Mutating a nanobody against a HigA antidote protein

The target is a HigA family addiction module antidote protein from a Gemmatimonadota bacterium.

Target sequence: MTGRPAETPPPHPGEKLRGEFVRPLGLTQEGLARRLGISFRRVNEVLNEKRGVTLDTALRLERLFGREAQYWMTLQLAWDLWHARRGELGQAVAREVSPLRPPSSVPGPGDRNLPPESISE

Starting nanobody, numbered sequentially along the chain: QVQLVESGGGVVQTGDSLMLSCTVSGHIPRIFGMGWFRQTPRKQREFVAAIFEIFDKTIYGNSVKGRFTVSRDNAKNMVYLRMNSLKPEDTAVYFCAVHKPGSPLFKSPEGYIYWGQGTQVTVSS

The predicted pose of the binder on its target:
Amino acid sequence: MTGRPAETPPPHPGEKLRGEFVRPLGLTQEGLARRLGISFRRVNEVLNEKRGVTLDTALRLERLFGREAQYWMTLQLAWDLWHARRGELGQAVAREVSPLRPPSSVPGPGDRNLPPESISE
Amino acid sequence: QVQLVESGGGVVQTGDSLMLSCTVSGHIPRIFGMGWFRQTPRKQREFVAAIFEIFDKTIYGNSVKGRFTVSRDNAKNMVYLRMNSLKPEDTAVYFCAVHKPGSPLFKSPEGYIYWGQGTQVTVSS
């Protein structure tokens, strides 16, 4: 189902990491950074939603917590798409690329051909 | 292939201490956490305590924090629950369980995949 994107952003992976693992287990950011083998700044920025989860971070999270890297990357993908569609990239794409067949503006009975675009050559 | 057997339950007096043991048969990887739940006949299983060795963390239910201690001896394949300052409200069947890796449900039975049969603890007034 390709419904419209929601008006509010989907959760950042950092929100899920914080809410599902860090808070319930009482982990400190420093302890988490040490166990993941990454810098404190990198952990802090992910948990404060100022940095995304990369493949590298997702694989480290999978190894530490058992939650699949794909879970983290799916969250990141949804976050990135939501923001890209509403930002400069999405606006540029809307100006530069037309849908091949836009929905539902063809009048008349169902047998109306699109004009075959006569591509000479 | 994983089996959990609790032992050490019994009848004790208010204020007493008791230690429950959980013997683990089979292999459980380090990433798996181990937990204790308890249940009275009219209620759902209540989270008591869990130990997550890979994170160096133990967590406790609010009603037992400060009185109970969970620990694990991997060489002996044992998980323990030391219960101090017991109260009549602690009367229940106590279950040992294995946490499903990757589950964010640390304090809910739905996050646990293998269960023991339970051991009865009764605390008299």

Nothing here is measured: all structures and effects on binding are computed predictions.

The first trial introduces K57Y into the binder's CDR2 and sharply decreases its predicted affinity. Lys57 hydrogen-bonds to the backbone of target Gly26 and rests against Leu27, and a rigid aromatic ring may not fit where that flexible chain does. The variant cannot be placed reliably on the target, so the starting design remains the template, the best design so far.

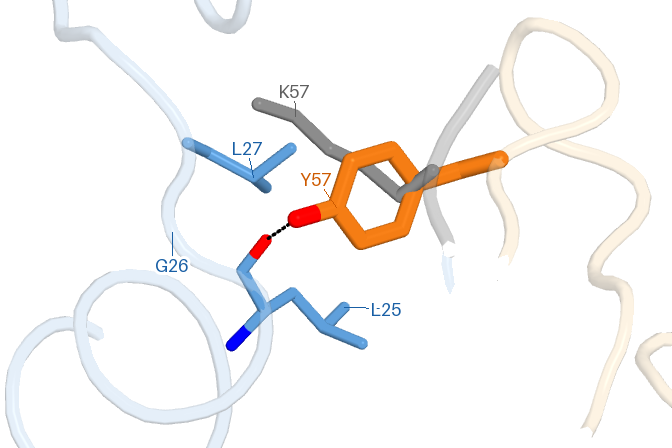
K57Y near target Leu25, Gly26 and Leu27, with the old side chain gray, the new one orange and the target's residues blue. Throughout, dashed lines are the polar contacts of just the one model drawn; a bond that most other predictions lack is treated as absent in the text.

The predicted affinity of the CDR3 variant P101A/P104S comes out ahead of the template's. Binder residue 101 only grazes target Phe65 and Gly66 in either form, but Ser104 keeps the proline's contact with target Glu20 and adds Phe21. Binder Gly102 gains a backbone hydrogen bond to target Arg67, while binder Asp56 loses its salt bridge with Arg35. Removing prolines may let the loop settle closer, though this trial cannot apportion the credit. Both mutations are carried forward.

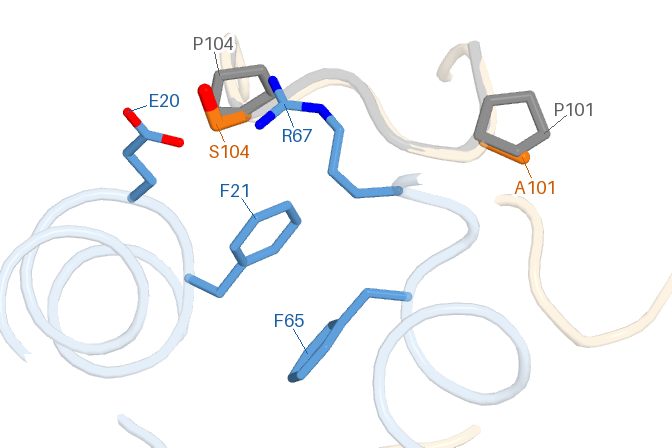
P101A/P104S with target Glu20, Phe21, Phe65 and Arg67.

The F55L/F106M variant will presumably bind far more weakly than the template. In CDR2, Phe55 lies against target Leu25, Leu27, Leu64 and Phe65, while in CDR3, Phe106 covers target Phe21, Pro24 and Leu25. The replacements are hydrophobic but lack a broad, flat ring, and the model finds no convincing complex. Either or both could be responsible, and neither is kept.

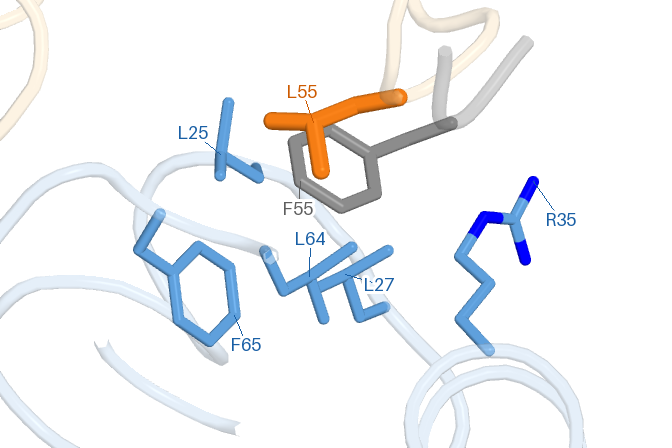
F55L among target Leu25, Leu27, Arg35, Leu64 and Phe65.

F52N, placed in the template's CDR2, shifts predicted binding very unfavorably. Phe52 sits against target Leu25, and a small polar amide is probably a poor cover for that greasy side chain. The binding mode becomes uncertain, and Phe52 stays.

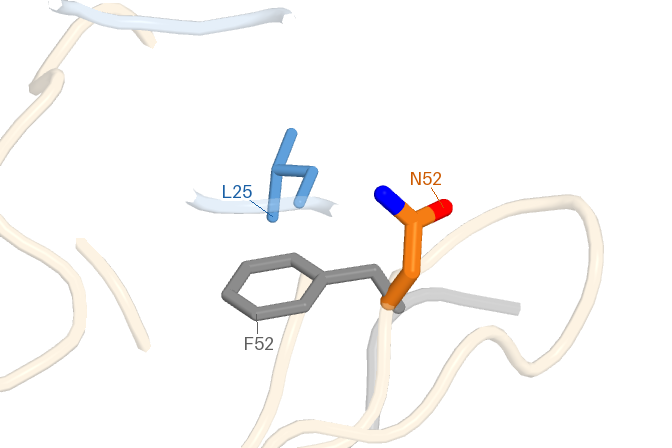
F52N beside target Leu25, with the variant laid onto the earlier design's pose.

Introducing I54L into CDR2 leaves predicted affinity about the same. Binder residue 54 keeps its backbone hydrogen bond to target Arg35, and the leucine also reaches Leu64. An added contact need not bring a net gain, and the template retains Ile54.

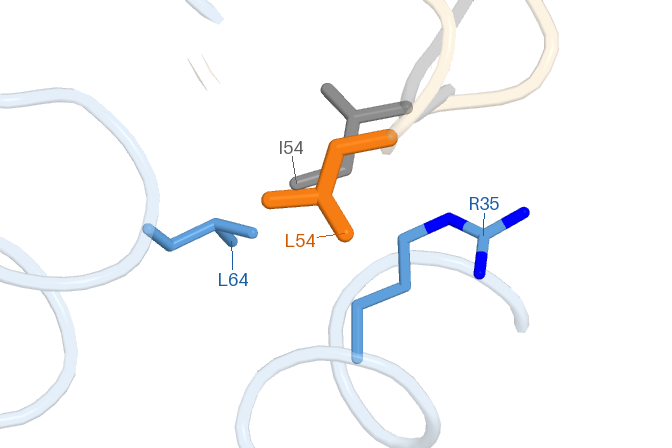
I54L with target Arg35 and Leu64.

The computed affinity of the K57N variant comes out ahead. Asn57 hydrogen-bonds to the backbone of target Leu25, replacing the lysine's contacts with Gly26 and Leu27. Its neighbors rearrange too: binder Phe32 now meets target Leu25 and Phe65, binder Ile54 gains Leu27, and binder Phe55 leaves Leu25, Leu64 and Phe65. The shorter side chain may allow a better seating of the whole region. K57N joins the template.

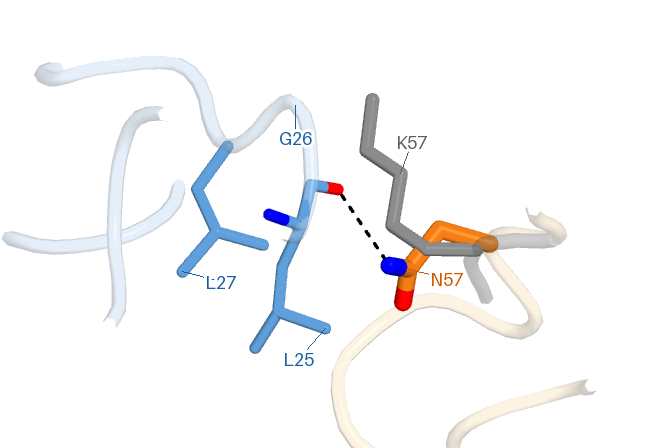
K57N beside target Leu25, Gly26 and Leu27.

The A101P variant, which restores the original proline, will presumably bind on par with the template. Either residue merely brushes target Phe65 and Gly66. This suggests that the earlier gain from P101A/P104S owes more to Ser104, although the background now includes Asn57. Ala101 stays.

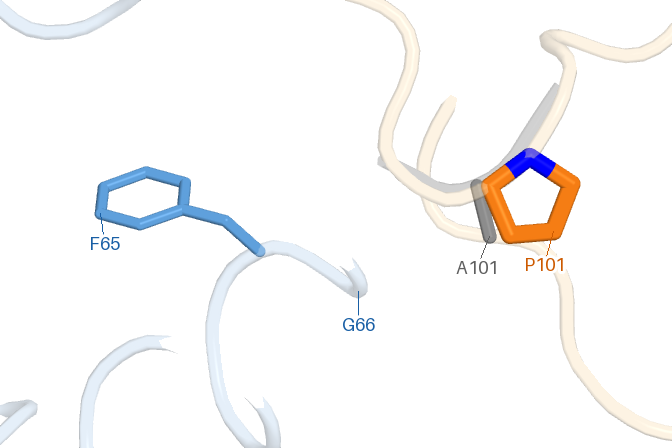
A101P near target Phe65 and Gly66.

G102Q/S104H moves predicted binding strongly in the unfavorable direction. Binder Gly102 uses its backbone to hydrogen-bond with the backbone of target Phe65 and with Arg67, while binder Ser104 nestles against Glu20 and Phe21. Larger residues could crowd either site, but no dependable structure emerges to show which. The pair is dropped.

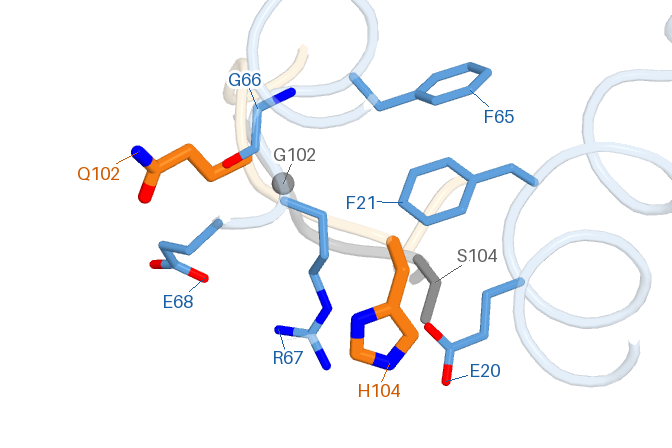
G102Q/S104H with target Glu20, Phe21, Phe65, Gly66 and Arg67.

Introducing F52Y/F55I decreases predicted affinity. Tyr52 still touches target Leu25. Binder Phe55, by now lying against target Leu27, Gly31 and Arg35, gives way to an isoleucine that contacts Leu25 and Leu27, and binder Ile54 loses its packing against Leu27, Arg35 and Leu64. That loosening of CDR2 may explain the decline, but it cannot be assigned to either mutation alone. The template is unchanged.

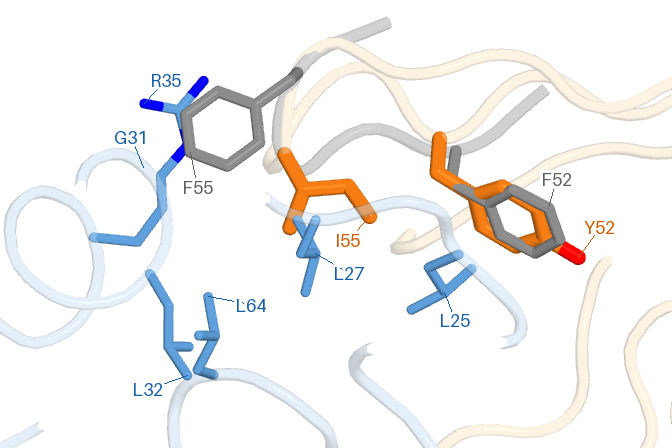
F52Y/F55I with target Leu25, Leu27, Gly31, Arg35 and Leu64.

The predicted affinity of the S103N variant comes out roughly even. In CDR3, serine and asparagine alike make only glancing contact with target Phe21 and Arg67, so this side chain seems to contribute little directly. Ser103 is retained.

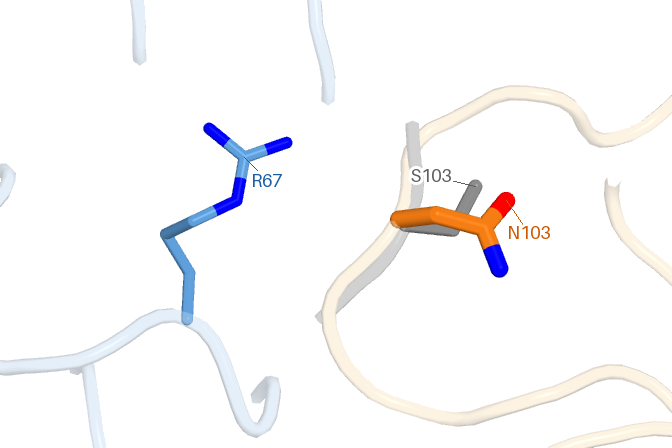
S103N near target Arg67.

The N57D variant will presumably bind much more weakly than the template, and its position on the target is unresolved. Aspartate is about the size of asparagine, but it is negatively charged and normally cannot donate a side-chain hydrogen bond, which may cost the link to the backbone of target Leu25. Read alongside lysine and tyrosine, it suggests that binder position 57 suits a donor without a bulky ring. Asn57 stays.

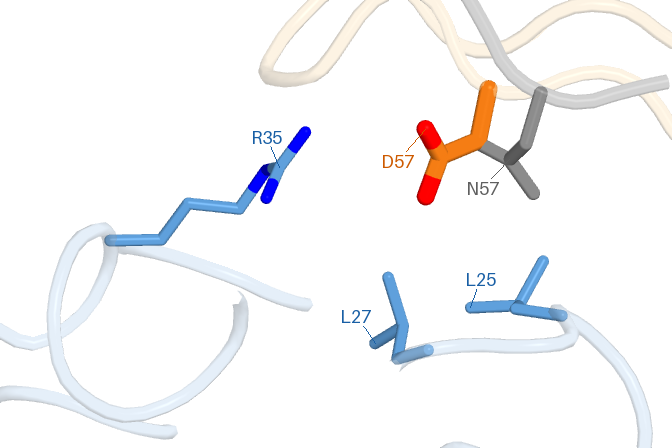
N57D with target Leu25, Leu27 and Arg35.

F32L/I54T shifts modelled binding unfavorably. In CDR1, Leu32 keeps the contact with target Phe65 but no longer reaches Leu25. Binder Thr54 preserves the backbone hydrogen bond to target Arg35 yet loses the isoleucine's packing against Leu27, Arg35, Leu64 and Phe65, and binder Phe55 slips off Gly31. Both mutations shrink the hydrophobic surface, a plausible shared cause, and neither is adopted.

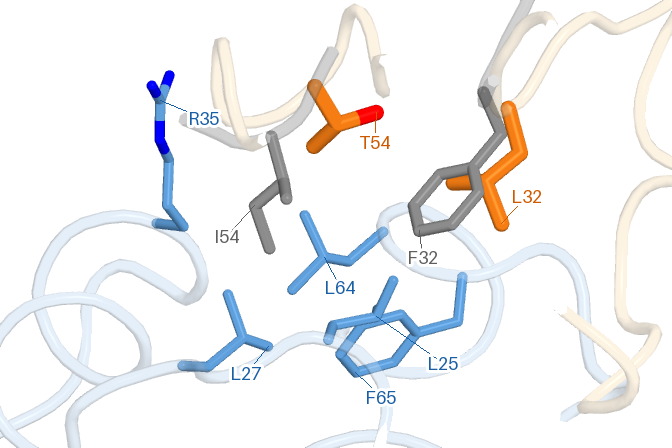
F32L/I54T among target Leu25, Leu27, Arg35, Leu64 and Phe65.

Introducing S103P greatly decreases predicted affinity and leaves no trustworthy complex. Binder Ser103 hardly touches the target and can be exchanged for asparagine, so its contacts do not explain this. Proline restricts the backbone and removes its amide hydrogen, which may distort the loop beside the hydrogen-bonding Gly102. The serine remains.

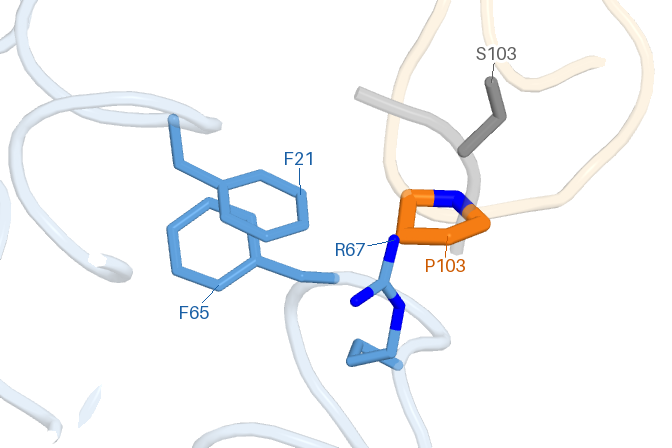
S103P near target Phe21, Phe65 and Arg67.

The predicted affinity of the F55M variant comes out ahead of the template's. Met55 keeps the contacts with target Leu27 and Gly31 and trades Arg35 for Leu32. A flexible, unbranched side chain may follow this hydrophobic helix surface better than a ring does. The branched leucine and isoleucine appear here only alongside other mutations, so they offer no clean comparison. F55M enters the template.

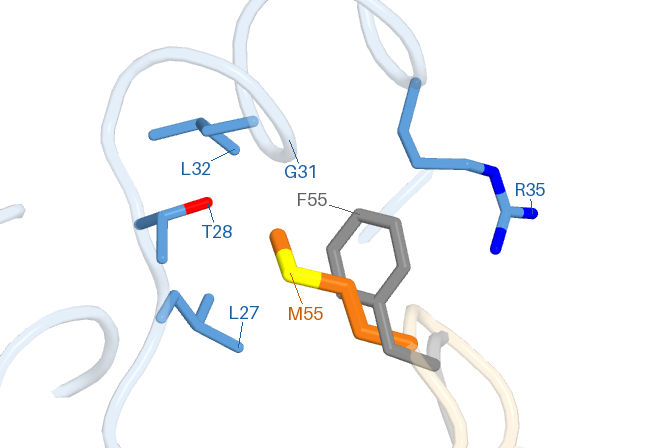
F55M with target Leu27, Thr28, Gly31, Leu32 and Arg35.

The G102L variant will presumably bind far more weakly, and the model cannot settle on a placement for it. Glycine has no side chain and adopts backbone angles that other residues resist, either of which may allow its close approach to target Phe65 and Arg67. The earlier glutamine variant fits this reading, and here position 102 is changed alone. Gly102 is kept.

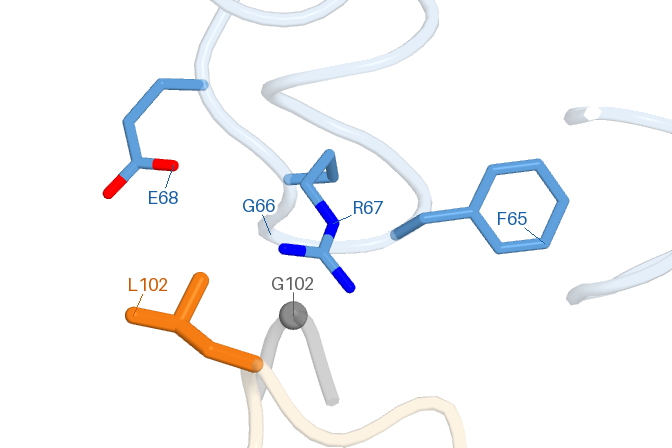
G102L beside target Phe65, Gly66, Arg67 and Glu68.

F106V, placed in the template, shifts predicted binding sharply for the worse, with no well-defined complex. Valine is probably too short to span target Phe21, Pro24 and Leu25 as the binder's ring does. This raises the suspicion that losing Phe106 also hurts F55L/F106M. The phenylalanine stays.

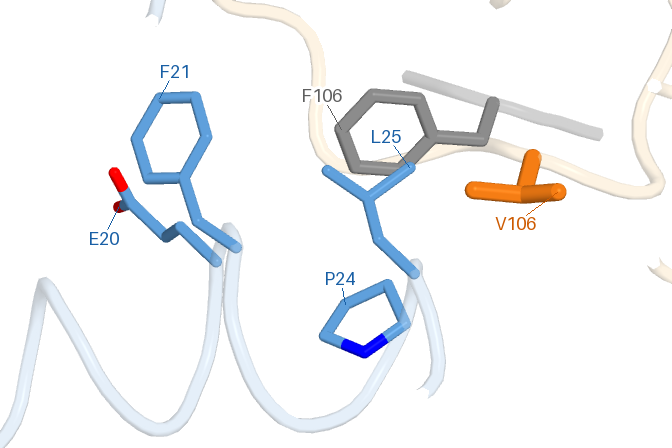
F106V with target Glu20, Phe21, Pro24 and Leu25.

The best design overall carries F55M/K57N/P101A/P104S. It is predicted to bind far better than the starting nanobody, and its interface is modelled with confidence.

Final sequence: QVQLVESGGGVVQTGDSLMLSCTVSGHIPRIFGMGWFRQTPRKQREFVAAIFEIMDNTIYGNSVKGRFTVSRDNAKNMVYLRMNSLKPEDTAVYFCAVHKAGSSLFKSPEGYIYWGQGTQVTVSS

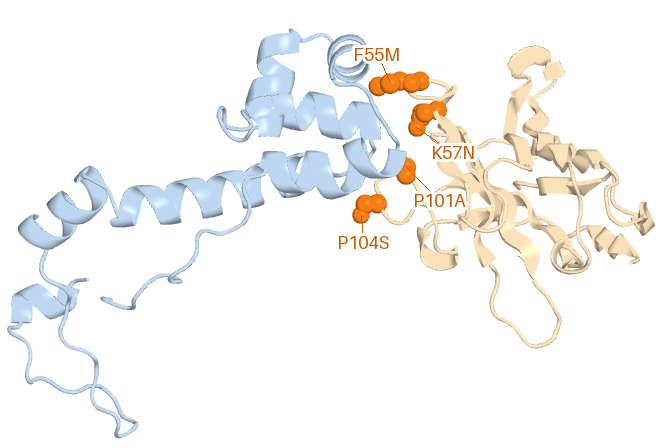
The final complex, with the target pale blue, the binder pale orange and the side chains that differ from the start as orange spheres.

The predictions favor a binder that covers the target's hydrophobic helix surfaces, especially around Leu25. Binder Phe32, Phe52, Ile59 and Phe106 all meet that residue, and the evidence for a large hydrophobic ring is clearest at 52 and 106. Binder position 54 suits isoleucine or leucine, with Ile54 reaching target Leu27, Arg35, Leu64 and Phe65. Position 55 does best with methionine, against target Leu27, Gly31 and Leu32.

The favored polar contacts come mostly from compact residues. Binder Asn57 bonds to the backbone of target Leu25, Gly102 to Phe65 and Arg67, and Ser104 to Arg67. Binder Arg30 also bonds to the backbones of target Arg63 and Leu64, though it is never varied. Position 101 accepts alanine or proline, and 103 serine or asparagine. The predictions argue against tyrosine or aspartate at 57, a bulky residue at 102, proline at 103, and small replacements for the rings at 52 and 106.